# Swapping side chains on a minibinder for 7,8-dihydroneopterin aldolase

The target was 7,8-dihydroneopterin aldolase from Phyllobacteriaceae.

Target sequence: MSETYRIGLKNCVFFARHGVFEAEAQLGQSFHVDIDMDVACGDALQSDNPGDAVDYGAVHTSVQEIVTGERFKLIEALAYKIGQALCMQFPAIRKVMVTIRKPGAPIEGVFDHAEVRVEYVSD

Starting binder: GYTIKLERYPKETSYGIREVINVKLYDENGEVKPFLKVHEQDFESEEEALERLIKAIEVMIEEA

Folding the sequences together gives this model.
């Protein structure tokens, strides 16, 4: 029944200004993004035709444009927007899991990062 | 007035060793949000990180 395969982009790093506080926006910080896509197989796995596959270079470009574009207060909203945009731009994507890590989250204490994961399922 | 408390330390992370600056700002009423956590490696130099940090603190003061 499952006619999908997975493509992943791991640890894409972008400098951006997301966060609730204006001081965060002024400062800026790095955000780390993982994209895990379940892609409809179609004929790509047998045809070896690039035209039948999702161009993950184009996926990275789309993610970069979104992350470095409009500021979001909530990184979960940013993750949702990325998932929605990818499914709209690449019809073969059936489902995407977007993970965003924020090492500079303005929380007192010692930890590597705050992290959100948002799943978006295509129509 | 305001009191600024800074703490700078190296930290081992999954991203390697990072120089972290923690910043707290206080006024007469207590701590002014937010707590700022700066990874110097996010910037092109220590000088740029400090410049950005100073401007961020100014924003906190303006909104306090």
């Amino acid at each position: 029944m499952s006619e999908t395969y997975r493509i992943g982009l791991k640890n894409c790093v972008f400098f951006a200004r997301h966060g609730v506080f204006e001081a965060e926006a002024q400062l800026g910080q790095s955000f780390h993004v993982d994209i895990d896509m379940d892609v409809a197989c179609g004929d790509a796995l047998q045809s070896d035709n690039p035209g039948d596959a999702v161009d993950y270079g184009a996926v990275h470009t789309s993610v970069q444009e979104i992350v470095t574009g409009e500021r979001f207060k909530l990184i979960e909203a940013l993750a949702y927007k990325i998932g929605q945009a990818l499914c709209m731009q690449f019809p073969a994507i059936r489902k995407v899991m977007v993970t965003i890590r924020k090492p500079g989250a303005p929380i007192e204490g010692v930890f590597d990062h705050a992290e959100v994961r948002v799943e978006y399922v295509s129509d | 007035g305001y009191t600024i408390k800074l703490e700078r330390y190296p930290k081992e992370t999954s991203y390697g060793i990072r120089e972290v600056i923690n910043v707290k700002l206080y006024d007469e009423n207590g701590e002014v949000k937010p707590f700022l956590k700066v990874h110097e490696q996010d910037f092109e130099s220590e000088e740029e990180a400090l410049e950005r940090l100073i401007k961020a603190i100014e924003v906190m003061i303006e909104e306090a």

All structures and binding effects here were computed, and none was measured.

## Step 1: F43->A and E63->S

The variant with F43->A and E63->S had far lower predicted affinity than the starting design, our first template. The binder's loop residue F43 had rested against target F15 and L27, and its helical E63 against target E22. Neither smaller replacement held a contact, and the pose shifted. Losing the aromatic ring probably left a greasy patch uncovered.

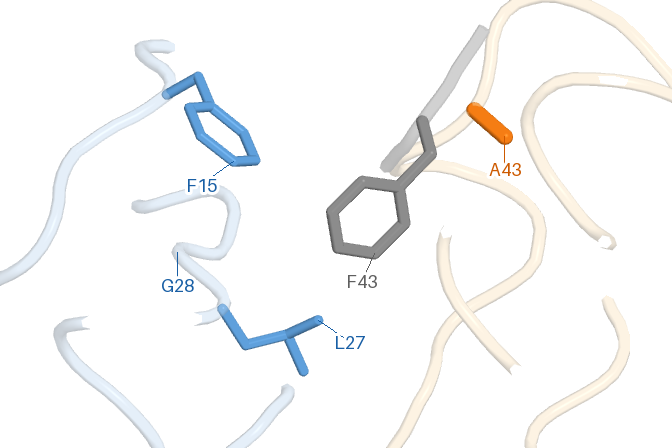
F43->A near target F15, L27 and G28, with the old side chain gray, the new one orange and the target's residues blue. Dashes in these pictures mark polar contacts in a single prediction; the text follows the consensus of the predictions, so the two can differ.

## Step 2: K24->Q, K33->N and H39->R

Introducing K24->Q, K33->N and H39->R sharply decreased predicted affinity, and the binder could not be placed reliably. In the template, K24 had formed a salt bridge with target E108, K33 had touched target F21, and H39 had sat against target P103. Glutamine cannot keep that charge pairing, but any of the swaps could have been responsible.

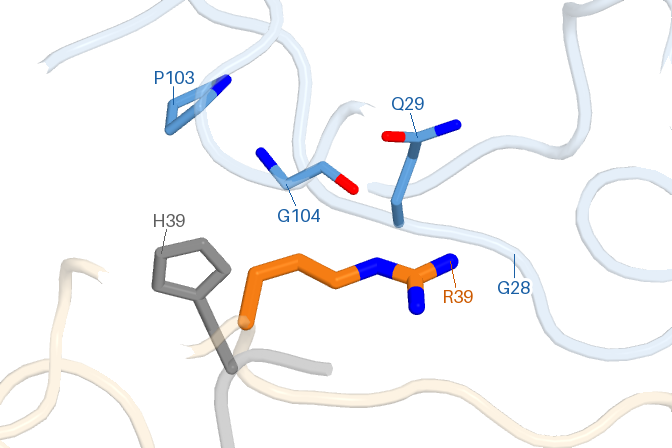
H39->R near target G28, Q29, P103 and G104.

## Step 3: K55->A and V59->A

As a variant of the template, K55->A with V59->A was predicted to be a much weaker binder. Both positions lay on the binder's helix. Residue 55 now only grazed target Q26, while residue 59 kept target E22 and A23 but lost Q26. Shortening both neighbours may have loosened the fit between the two helices.

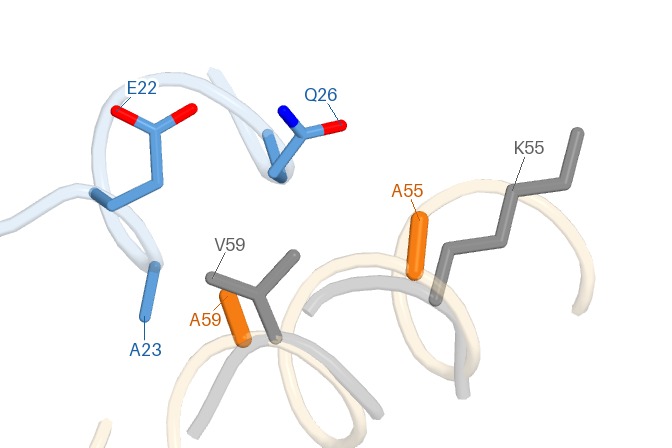
V59->A and K55->A beside target E22, A23 and Q26.

## Step 4: V20->I and K55->A

V20->I and K55->A, applied together, yielded a tighter predicted binder, which became the template. Strand position 20 had no lasting target contact before or after. With V59 present, A55 still met target Q26, so lysine's length seemed dispensable. Elsewhere, binder K11 traded a hydrogen bond to the target F111 backbone for a salt bridge with target D112, and binder R52 settled against target L27. Neither swap could be credited alone.

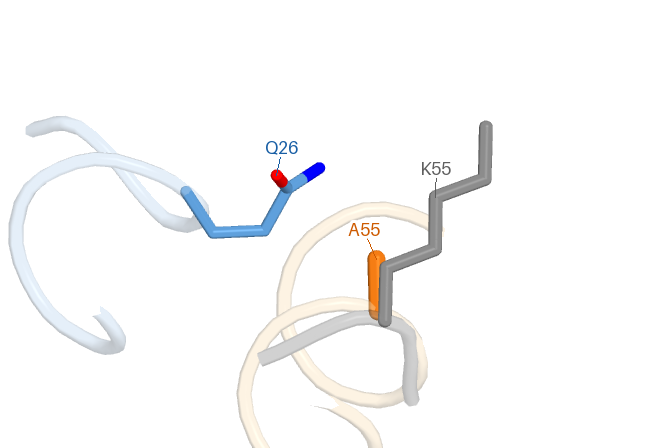
K55->A beside target Q26.

## Step 5: P10->L and V32->K

P10->L with V32->K weakened predicted binding. Strand position 10 stayed out of contact, while the new loop lysine reached target E108 to form a salt bridge. However, binder P34 and A56 both lost target A23. An exposed ion pair competes with water and may not have repaid that lost packing.

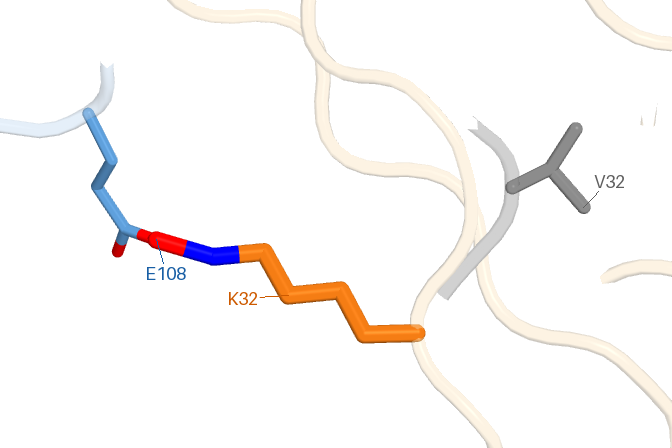
V32->K near target E108, with the old binder laid onto the new pose.

## Step 6: Y15->R, P34->N and E63->I

For the variant Y15->R, P34->N and E63->I, predicted affinity was far lower, with no dependable pose. Binder Y15 had nestled against target H32, P103 and H113, hydrogen bonding to the last. P34 had covered target F21 and A23, and E63 had met target E22. Replacing two loop rings with flexible, polar side chains plausibly spoiled both fits.

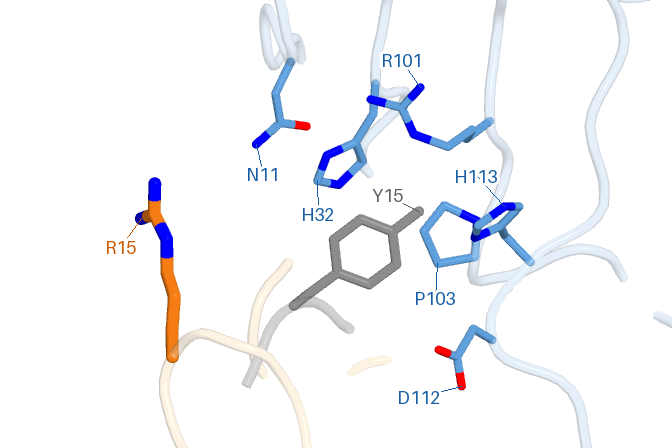
Y15->R, laid onto the earlier pose, near target H32, R101, P103 and H113.

## Step 7: P34->R, L36->E and A56->V

Introducing P34->R, L36->E and A56->V greatly reduced predicted affinity and left the pose uncertain. All three original residues had been near target A23: P34 also touched target F21, L36 only brushed A23, and A56 also touched target L27. Charges and extra bulk may have suited this nonpolar surface poorly.

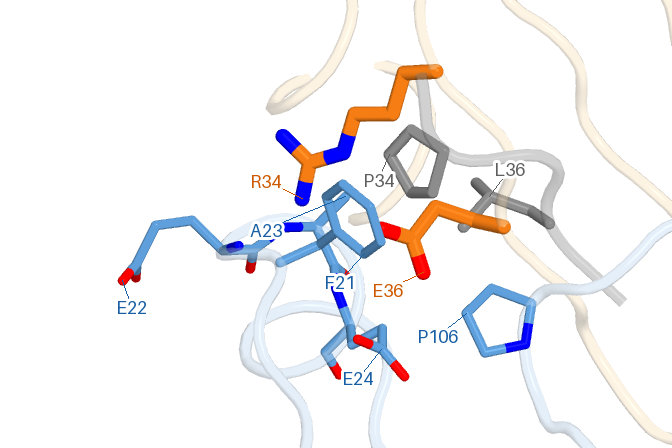
P34->R and L36->E, laid onto the earlier pose, near target F21, A23 and P106.

## Step 8: R18->T and D42->L

With R18->T and D42->L, the design was a much weaker binder in the model. Strand residue 18 lost only a glancing contact with target H32. Loop residue D42 had touched target Q29 and hydrogen bonded to both the backbone and side chain of target S30. Leucine still reached S30 but could make neither bond, the likelier cause of the drop.

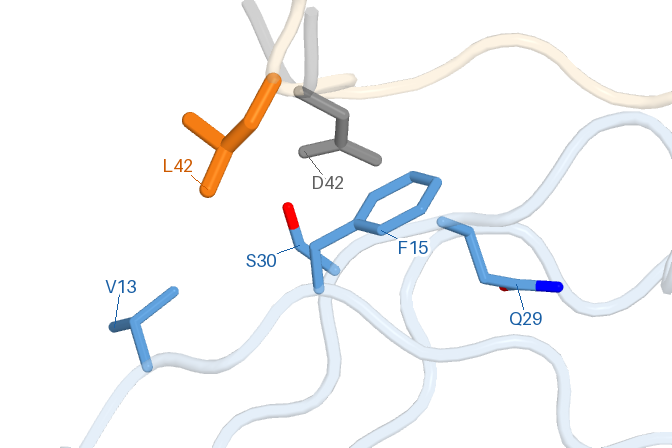
D42->L near target F15, Q29 and S30.

## Step 9: K37->E and F43->D

Applying K37->E and F43->D yielded a far looser predicted binder that found no convincing pose. Strand residue K37 had hydrogen bonded to the target backbone at I107 and G109, and glutamate cannot donate to backbone carbonyls as lysine can. Aspartate was also an unlikely substitute for F43 against nonpolar target F15 and L27.

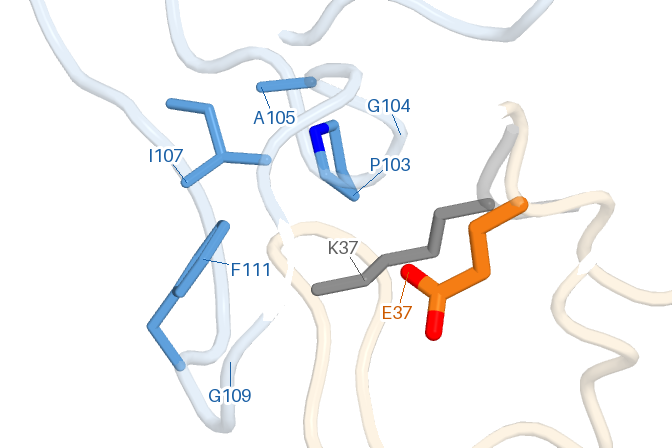
K37->E, laid onto the earlier pose, near target I107, G109 and F111.

## Step 10: Y15->W and A56->V

Y15->W with A56->V severely weakened predicted binding, and no trustworthy pose emerged. Both swaps added bulk where the template already touched the target: position 15 at H32, P103 and H113, and position 56 at A23 and L27. Crowding at either site was a possible explanation.

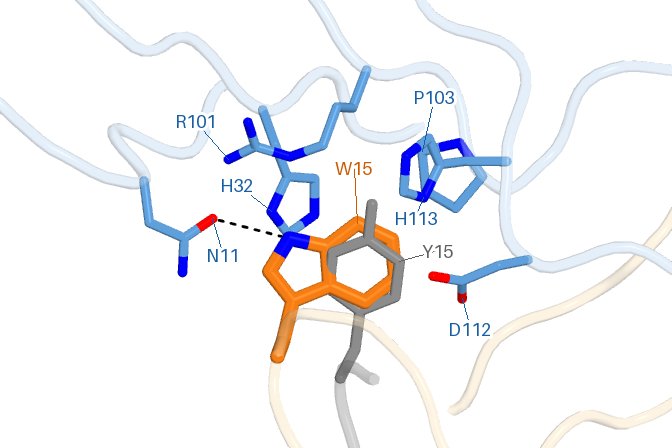
Y15->W near target H32, P103, D112 and H113.

## Step 11: K11->W and D42->I

The variant K11->W plus D42->I had far lower computed affinity and no reliable placement. Strand residue K11 had lain against target V110 and paired with target D112. Tryptophan removed that charge, while isoleucine, like leucine earlier, lacked a side chain able to hydrogen bond with target S30.

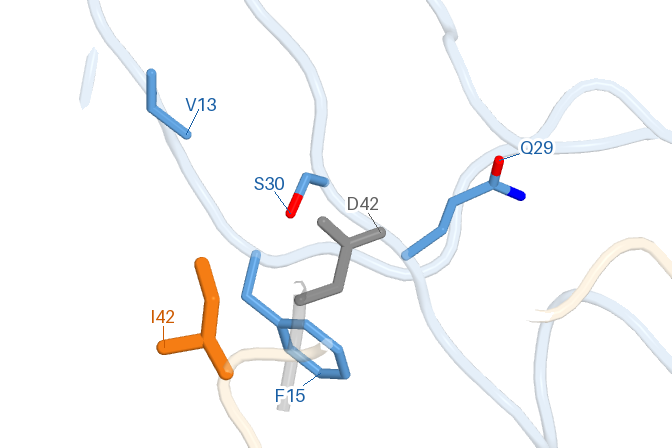
D42->I near target F15, Q29 and S30.

## Step 12: Y15->F, R18->N and E63->Y

Introducing Y15->F, R18->N and E63->Y decreased predicted affinity by a wide margin. Without tyrosine's hydroxyl, binder F15 lost the hydrogen bond to target H113 and only skimmed target N11, V13 and H32. Neighbouring binder S14 lost its bonds to target D112 too, suggesting that the hydroxyl had helped seat the loop. Binder N18 no longer brushed H32, while Y63 kept the contact with target E22.

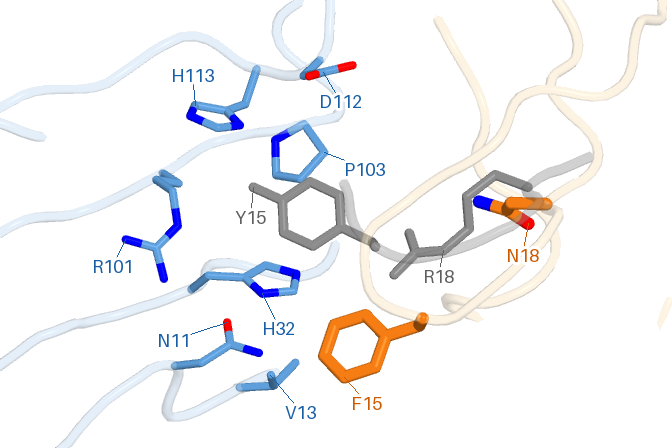
Y15->F and R18->N near target H32, P103, D112 and H113.

## Step 13: K11->Q, E47->K and L53->I

As a variant of the template, K11->Q, E47->K and L53->I gave a stronger predicted binder and was carried forward. Q11 stayed against target V110, exchanging the salt bridge with target D112 for a hydrogen bond to the target F111 backbone, a job that suits a neutral amide. Binder Y15 gained contact with D112, and K37 with F111, though K37 lost its bond to target I107.

On the binder's helix, position 47 remained out of contact and position 53 still just grazed target L27. Either could have contributed indirectly.

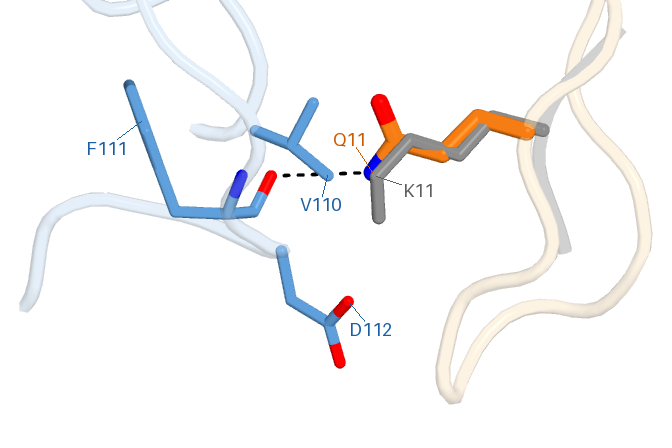
K11->Q beside target V110, F111 and D112.

## Step 14: P34->I and F35->Y

P34->I and F35->Y, applied to the new template, yielded a looser predicted binder. Y35 lay against target P106, I107 and E108 just as phenylalanine had. I34, however, lost target A23 and hardly reached target F21, hinting that proline's compact ring shaped this loop better.

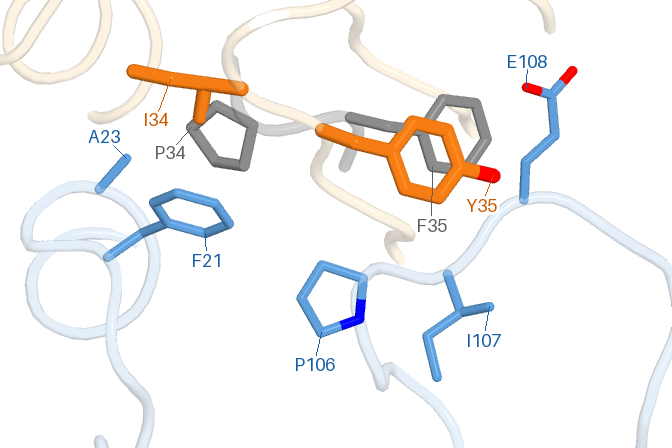
F35->Y and P34->I near target F21, A23, P106, I107 and E108.

## Step 15: K24->R and V59->A

K24->R with V59->A had little effect on predicted binding, so the template stayed. Arginine preserved the salt bridge to target E108. A59 kept target E22 but lost target A23 and Q26, while binder A56 regained target L27. The contacts did not explain why alanines at 55 and 59 were tolerated here but not in step 3.

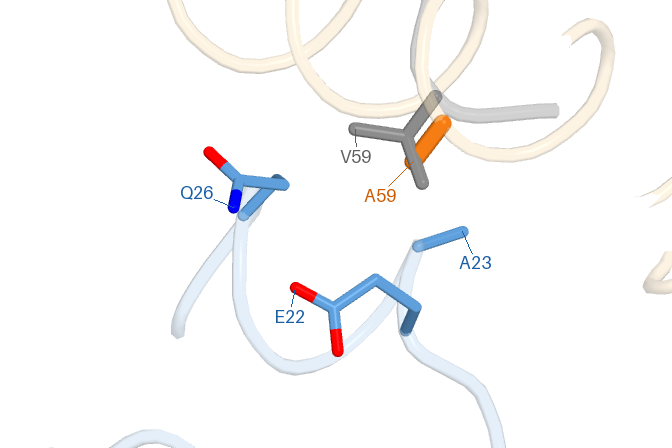
V59->A beside target E22, A23 and Q26.

## Step 16: I4->V, V32->K and V59->A

The variant I4->V, V32->K and V59->A had lower predicted affinity. Strand position 4 never held a target contact, and K32 again paired with target E108 without a net benefit. Binder A59 and A55 both lost target Q26, and R52 lost its hydrogen bond to the target L27 backbone. Similar losses had been tolerated in step 15, so the cause remained unclear.

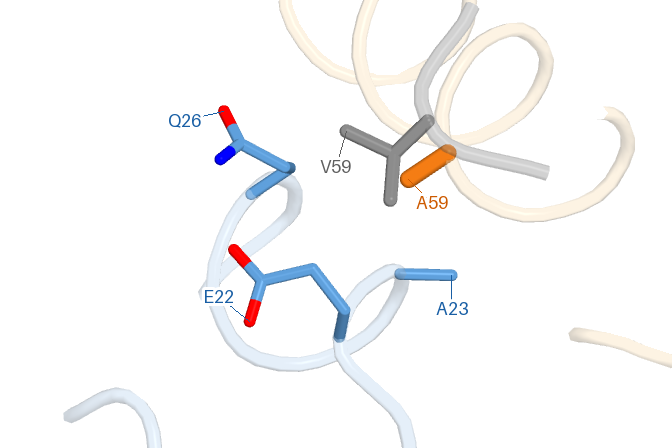
V59->A near target E22, A23 and Q26.

## What this target wants from a binder

The best design came from step 13 and carried K11->Q, V20->I, E47->K, L53->I and K55->A. It had a confidently modelled interface and was predicted to bind far better than the start.

Final binder: GYTIKLERYPQETSYGIREIINVKLYDENGEVKPFLKVHEQDFESEKEALERIIAAIEVMIEEA

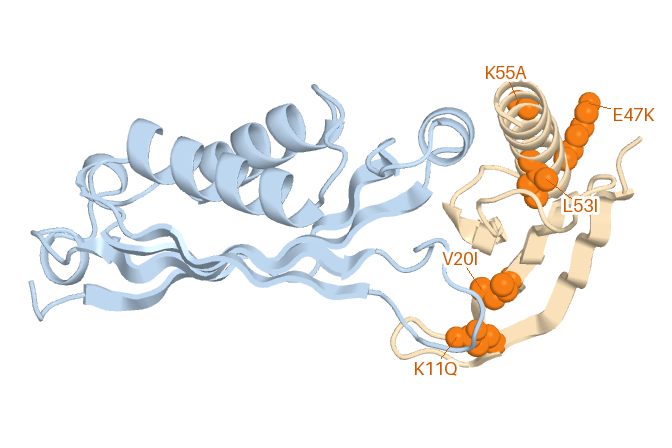
The final complex, with the target pale blue, the binder pale orange and side chains that differ from the start as orange spheres.

Since swaps always came in groups, these preferences are inferences. The predictions favored precise polar partners: binder Y15 for target H113, S14 for target D112, D42 for target S30, and Q11 and K37 for the target backbone at F111 and G109. Either lysine or arginine at binder position 24 paired with target E108.

They also favored closely fitting nonpolar groups: binder F43 on target F15 and L27, P34 on target F21 and A23, F35 along target P106 to E108, and a small A56 against target A23. Alanine sufficed at position 55, while valine looked the safer choice at 59.

The predictions disfavored variants that replaced Y15, P34 or F43, made position 42 hydrophobic, reversed the charge at 37 or enlarged 56. Neither variant that added a salt bridge from position 32 came out ahead.